Target, GTP pyrophosphokinase: MATLEKAIMIAALAHKGQVDKAGEPYVLHPLRVMLKMSEMDDRIVAVLHDVVEDSHWTLKKLRAKGFSDVIVEAIDSLTKRSDESYNDFVSRAAANTIGRRVKLADIEDNSDLSRISNPTDRDYQRLEKYQCATKIIEGYKT

Starting nanobody (VHH): EVQLVESGGGVVQPGGSLRLSCVASRITVSTSAMAWYRQTPGNQRDWLATIFSLGLTAYADSVKGRFTVSRDNAKNTVYLQMNSLRPEDTALYYCRDLYRGYWGQGTLVTVSS

A model of the two together, with the target as the first chain:
Amino acid sequence: MATLEKAIMIAALAHKGQVDKAGEPYVLHPLRVMLKMSEMDDRIVAVLHDVVEDSHWTLKKLRAKGFSDVIVEAIDSLTKRSDESYNDFVSRAAANTIGRRVKLADIEDNSDLSRISNPTDRDYQRLEKYQCATKIIEGYKT
Amino acid sequence: EVQLVESGGGVVQPGGSLRLSCVASRITVSTSAMAWYRQTPGNQRDWLATIFSLGLTAYADSVKGRFTVSRDNAKNTVYLQMNSLRPEDTALYYCRDLYRGYWGQGTLVTVSS
């Protein structure tokens, strides 16, 4: 059975050398998202949510490492597909119970302009995109 | 023993205003995303507004421009200011901690002449 510690180790190795817009280690992003969660499965999904998108990890490799189908399906819901619009992606994430909670925290972390030393008009315009994504997620009827 | 306790509901005329409060215990509202929902009998709960830990807000189209979500961190309290109330705003109003999944018990708002 895969642990939170294993998930953190995978994320750290998968994001090694990646940086965010402020020049900080990218791995700090999934770690901040993880720390907003309260349930263990949510934490594992949060810390791994970008490893398929941003590295050579696959859903099959994650399953082989002992992560449950619940966790792997949630990570899949958080992994954008090549032919998918952003809004369709957000809707698909919202349909997964864990994916919905993690995507909200992901959006909040991405909306934090305080980590950007000189925010541009484009940075503020991205906040509009995130407000729209929040409406899609919170307005999603199950 | 987390509790979210809503208050401020009541009976108001169309066009009137109310401010709802959600007081949290055993959790800190400023470290989570806090939201307001409402429910009419026989229907699912409808999302209205969210305030994120960093202060970013989002609103459902049905209430945008009429309702304002806000927070007082010193009182560990989230508010929903409701203006220009309509009969269709009559519902049971709930506060929720979105990251942790907690719900309040609700406060009733009735808009009628």

The site was a mostly helical surface of the target, with nonpolar M37, L104 and A105, acidic E108, D112 and E138, polar Q131 and T134, and basic K36, R100, R101, K135 and K141. The nanobody met it with CDR2, CDR3 and several framework residues. Numbering runs sequentially along each chain and follows no antibody scheme. All complexes here were modeled, and every outcome is a prediction drawn from them, not a measurement.

## Trial 1: Y99A

Y99A, in CDR3, made predicted affinity fall sharply from that of the starting design. The tyrosine had rested against target K36, M37, L104 and A105 and hydrogen-bonded to E108. Alanine has neither ring nor hydroxyl, which probably explains why the variant could not be placed reliably.

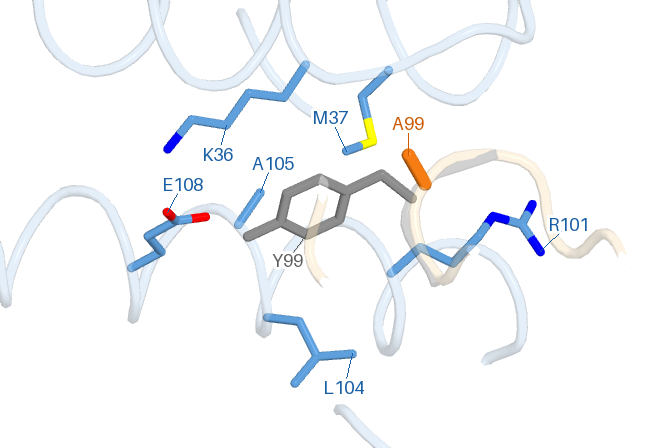
Y99A overlaid on the earlier pose near target K36, L104 and E108, with the old side chain gray, the new one orange and target residues blue. Throughout, dashed lines are the polar contacts of just the one model drawn; only those that persist from model to model count as bonds in the text.

## Trial 2: S53V

Predicted binding was reduced by S53V in CDR2. Serine had hydrogen-bonded to target E108 through both backbone and side chain. Valine kept the backbone bond but set a nonpolar group against the carboxylate, likely a poor exchange. Binder L56 and T57 also lost their contacts with target Q131.

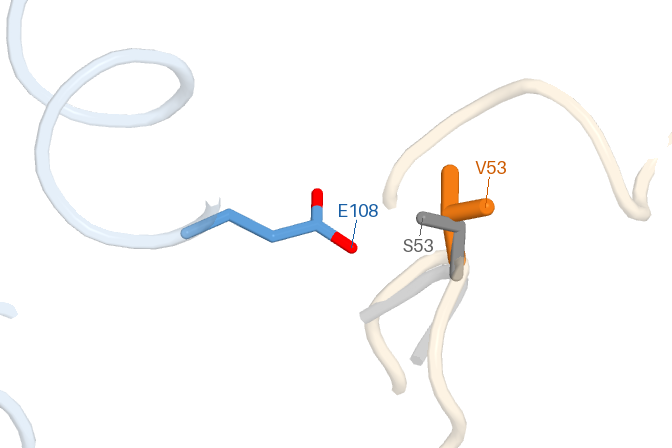
S53V beside target E108.

## Trial 3: Y99T

The CDR3 substitution Y99T was far inferior by the score, and no dependable complex emerged. Threonine retains a hydroxyl, but is presumably too short to reach target E108 while covering the patch around L104 as tyrosine had.

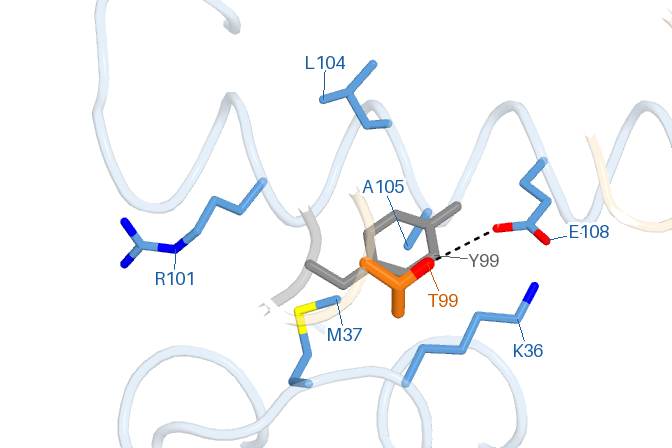
Y99T with target K36, M37, L104, A105 and E108.

## Trial 4: Y99N

With Y99N, computed binding went down steeply. Asparagine can donate hydrogen bonds, yet offers little nonpolar surface for target M37, L104 and A105. That may be why its binding mode was left uncertain.

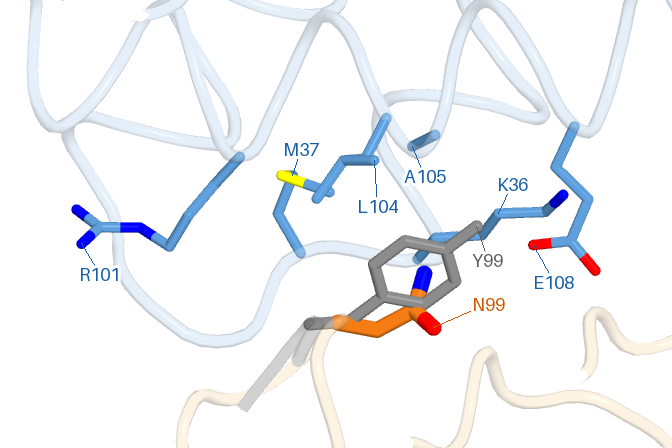
Y99N among target M37, L104, A105 and E108.

## Trial 5: S53W

S53W greatly reduced predicted binding. The model gave no trustworthy arrangement, but a bulky indole plausibly could not fit where the small CDR2 serine had approached target E108.

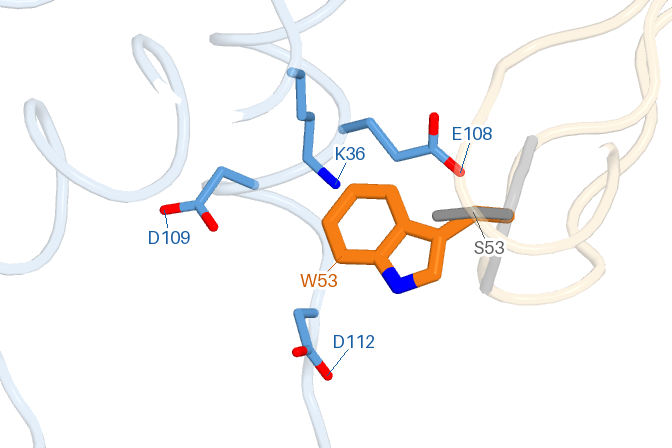
S53W near target K36, E108, D109 and D112.

## Trial 6: T57V

Predicted affinity rose with T57V in CDR2, and this variant became the incumbent. Position 57 kept its backbone hydrogen bond to target Q131, which needs no side-chain hydroxyl. Nearby, binder T50 gained packing against target T134, and binder A58 against target Q131. Valine has nearly the shape of threonine, so the benefit may have come from a subtle resettling of the loop.

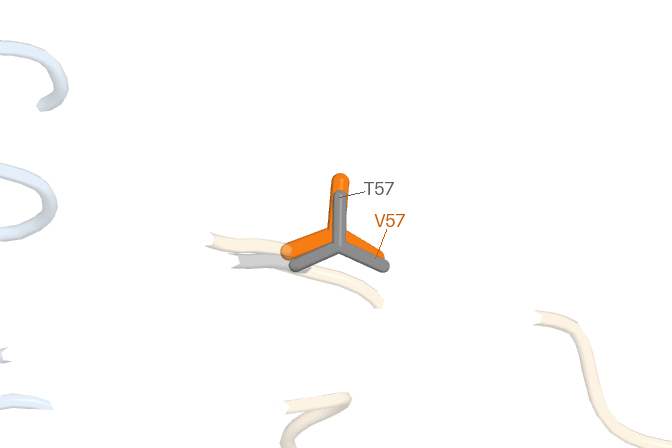
T57V, with no target residue close enough to be drawn.

## Trial 7: Y99R

Made on the T57V incumbent, Y99R caused a large fall in predicted affinity. The variant had no well-defined placement. Arginine could in principle pair with target E108, but it gave up the aromatic ring and brought positive charge toward target K36 and R101, both likely drawbacks.

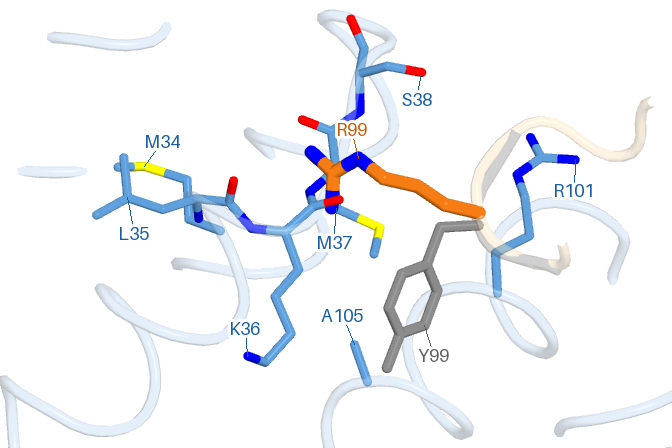
Y99R overlaid on the earlier pose, near target K36, M37, S38 and R101.

## Trial 8: A58Q

A58Q, in CDR2, proved far inferior to the incumbent by the score. The alanine methyl had sat against target Q131 and T134, whereas the glutamine variant could not be positioned with confidence. There was probably too little room against this helix for a longer side chain.

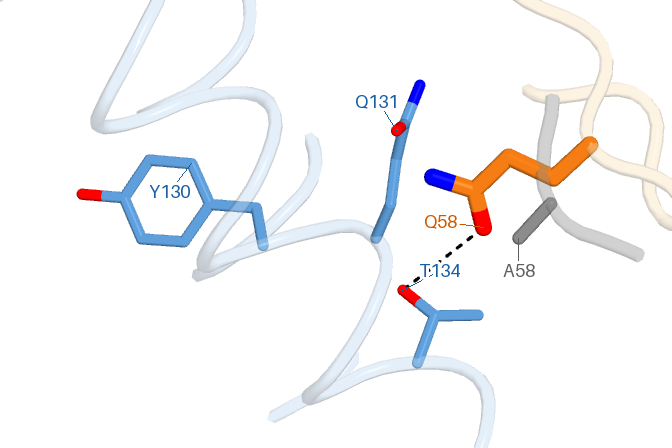
A58Q facing target Y130, Q131 and T134.

## Trial 9: F52E

Computed binding went far down after F52E in CDR2. Phenylalanine had lain across target L104, E108 and T134. Glutamate removed that broad surface and would put a negative charge near target E108, a plausible reason why no convincing complex was found.

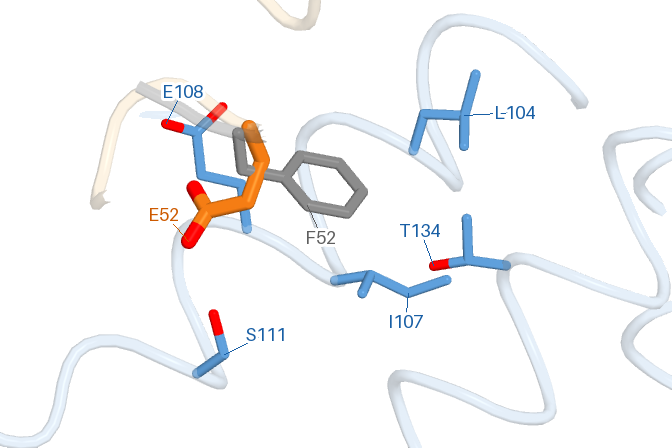
F52E overlaid on the earlier pose, with target L104, I107, E108 and T134.

## Trial 10: G101D

G101D in CDR3 improved predicted binding and was carried forward alongside T57V. Glycine had made no consistent contact with the target, while the new aspartate formed a salt bridge with target R101. The gain likely came from giving this basic part of the site an opposite charge.

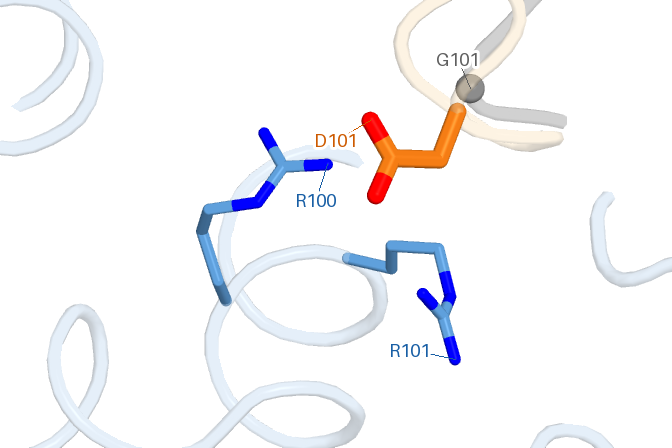
Binder G101D beside target R100 and R101.

## Trial 11: Y99K

Against the incumbent carrying T57V and G101D, Y99K sharply reduced predicted binding. Its binding geometry was unresolved. A flexible, charged lysine seems a poor stand-in for a flat ring on target M37, L104 and A105, especially with target K36 alongside.

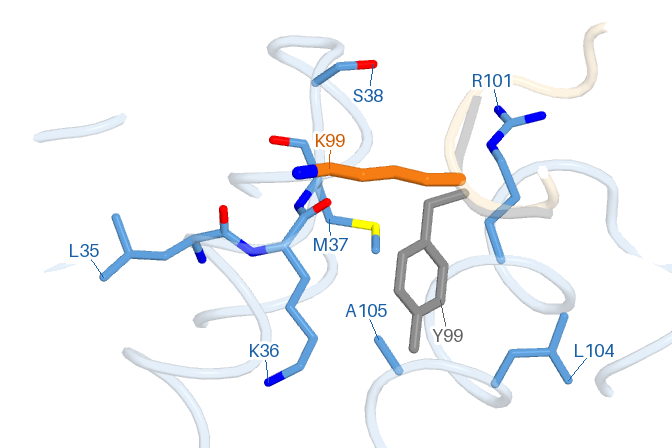
Y99K overlaid on the earlier pose, near target K36, M37, R101 and L104.

## Trial 12: S53R

Predicted affinity fell a long way with S53R. Although arginine complements the charge of target E108, the serine's hydrogen bonds gave way to no reliable pose. Fit probably mattered more than charge at this CDR2 position.

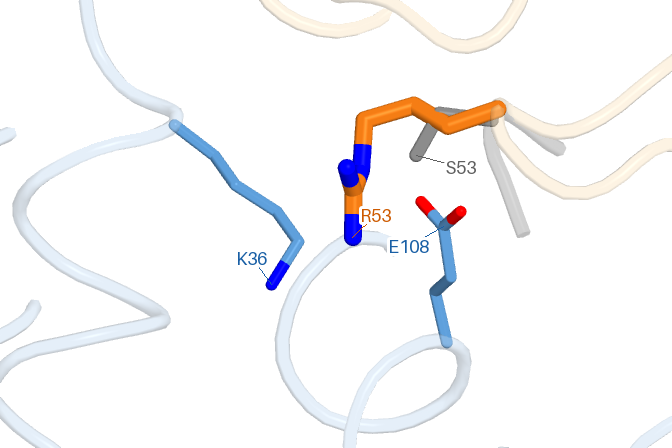
S53R with target K36 and E108.

## Trial 13: S53K

S53K sent computed binding down heavily, and the model could not settle on a placement. Lysine was presumably too long to reproduce serine's close bonding to target E108, and target K36 may have repelled it.

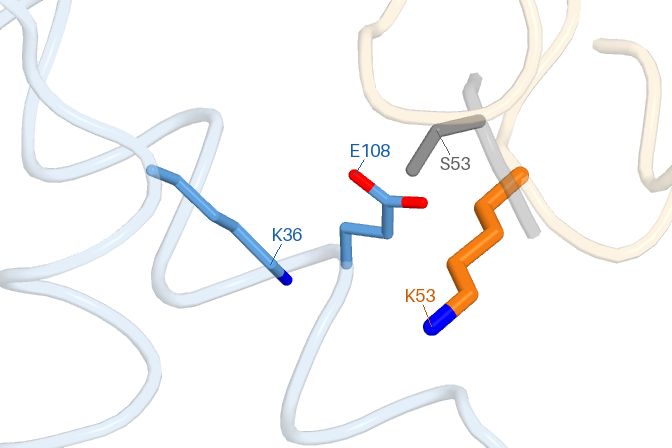
S53K near target K36 and E108.

## Trial 14: L54K

L54K in CDR2 was superior by the score and joined T57V and G101D in the incumbent. Leucine had touched target D112 and made a backbone hydrogen bond to E108. Lysine kept the D112 contact and lost that bond, while binder F52 gained packing on target I107, and binder Y99 on target E108. A positive charge may suit this acidic neighborhood, although no salt bridge appeared.

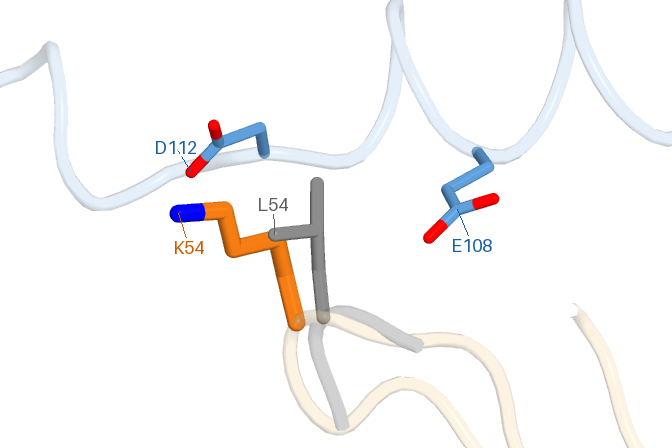
L54K beside target E108 and D112.

## Trial 15: A58Q

Repeated on the updated incumbent, A58Q greatly reduced predicted binding. This time the contacts could be read: glutamine still touched target T134 but lost alanine's contact with Q131. Binder T50 moved from target T134 to a hydrogen bond with E138, and binder Y37 switched from the side chain of E138 to its backbone. Binder F52 lost target I107, while binder Q44 gained target K141. The larger residue appears to have pushed the interface out of its earlier fit.

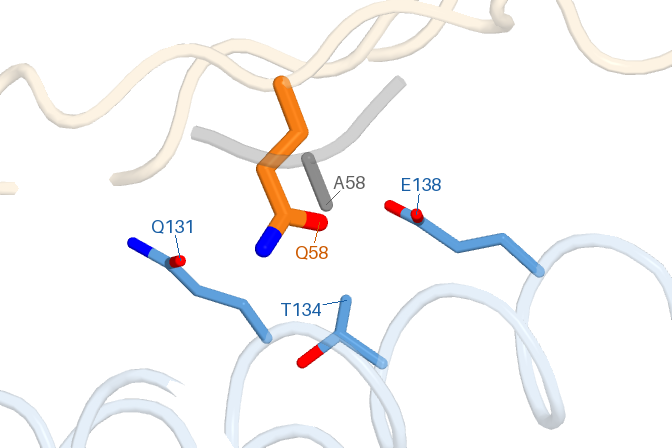
A58Q with target Q131, T134 and E138.

## Trial 16: R96S

Predicted affinity fell with R96S in CDR3. Arginine had been close to the like-charged target R100, and serine made no lasting contact. Elsewhere, the salt bridge from binder D46 to target K141 disappeared, as did the packing of binder T50 and F52 on target T134 and L104, respectively. Binder W47 gained contact with target T134, and binder Y99 a hydrogen bond to the backbone of target L104. The losses may have outweighed both these gains and any relief from repulsion.

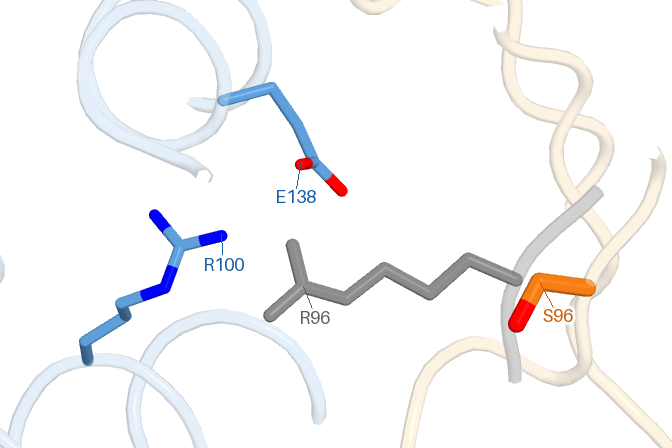
R96S near target R100 and E138.

## Trial 17: L98F

L98F in CDR3 left predicted binding essentially unchanged, so the incumbent stayed. Leucine had contacted target L104 and E138, and phenylalanine additionally reached target R100, R101 and I137. Binder Y37 and T50 gained hydrogen bonds to target E138, but binder T50, F52 and L56 lost packing on target T134, I107 and Q131, respectively. Gains and losses seem to have canceled out.

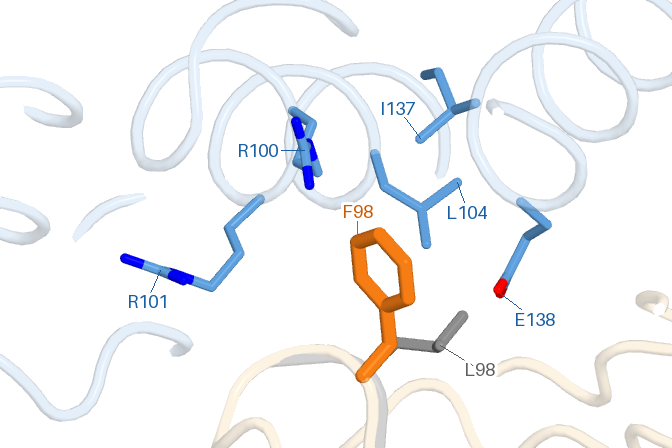
L98F among target R100, R101, L104, I137 and E138.

## Final design

The best design carried L54K, T57V and G101D. It was far superior to the start by the score, and its interface was modeled with confidence.

Final sequence: EVQLVESGGGVVQPGGSLRLSCVASRITVSTSAMAWYRQTPGNQRDWLATIFSKGLVAYADSVKGRFTVSRDNAKNTVYLQMNSLRPEDTALYYCRDLYRDYWGQGTLVTVSS

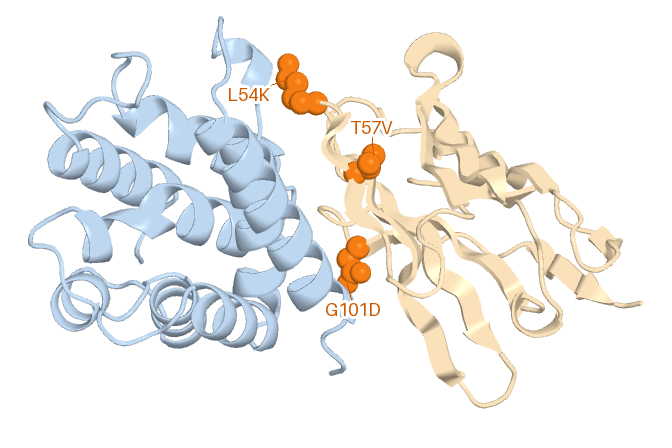
The whole final complex, with the target pale blue, the binder pale orange and side chains that differ from the start shown as orange spheres.

## What the target wants

The predictions favored aromatic binder residues over target L104 and E108: tyrosine at 99, which both packed and hydrogen-bonded, and phenylalanine at 52, though that was compared only with glutamate. They favored small residues at two other binder positions, serine at 53 to bond with target E108 and alanine at 58 against target Q131 and T134. Binder Y37, W47, D46 and D61 engaged the target's K135, E138 and K141 stretch, but were never varied.

Predicted gains came from valine at binder 57 and from complementary charges, with aspartate at binder 101 facing target R101 and lysine at binder 54 beside target D112. Extra bulk at binder 98 brought no net benefit. In the binder, the predictions disfavored short or basic replacements for Y99, an acid at 52, larger side chains at 53 or 58, and trading R96 for serine despite its like-charged neighbor on the target.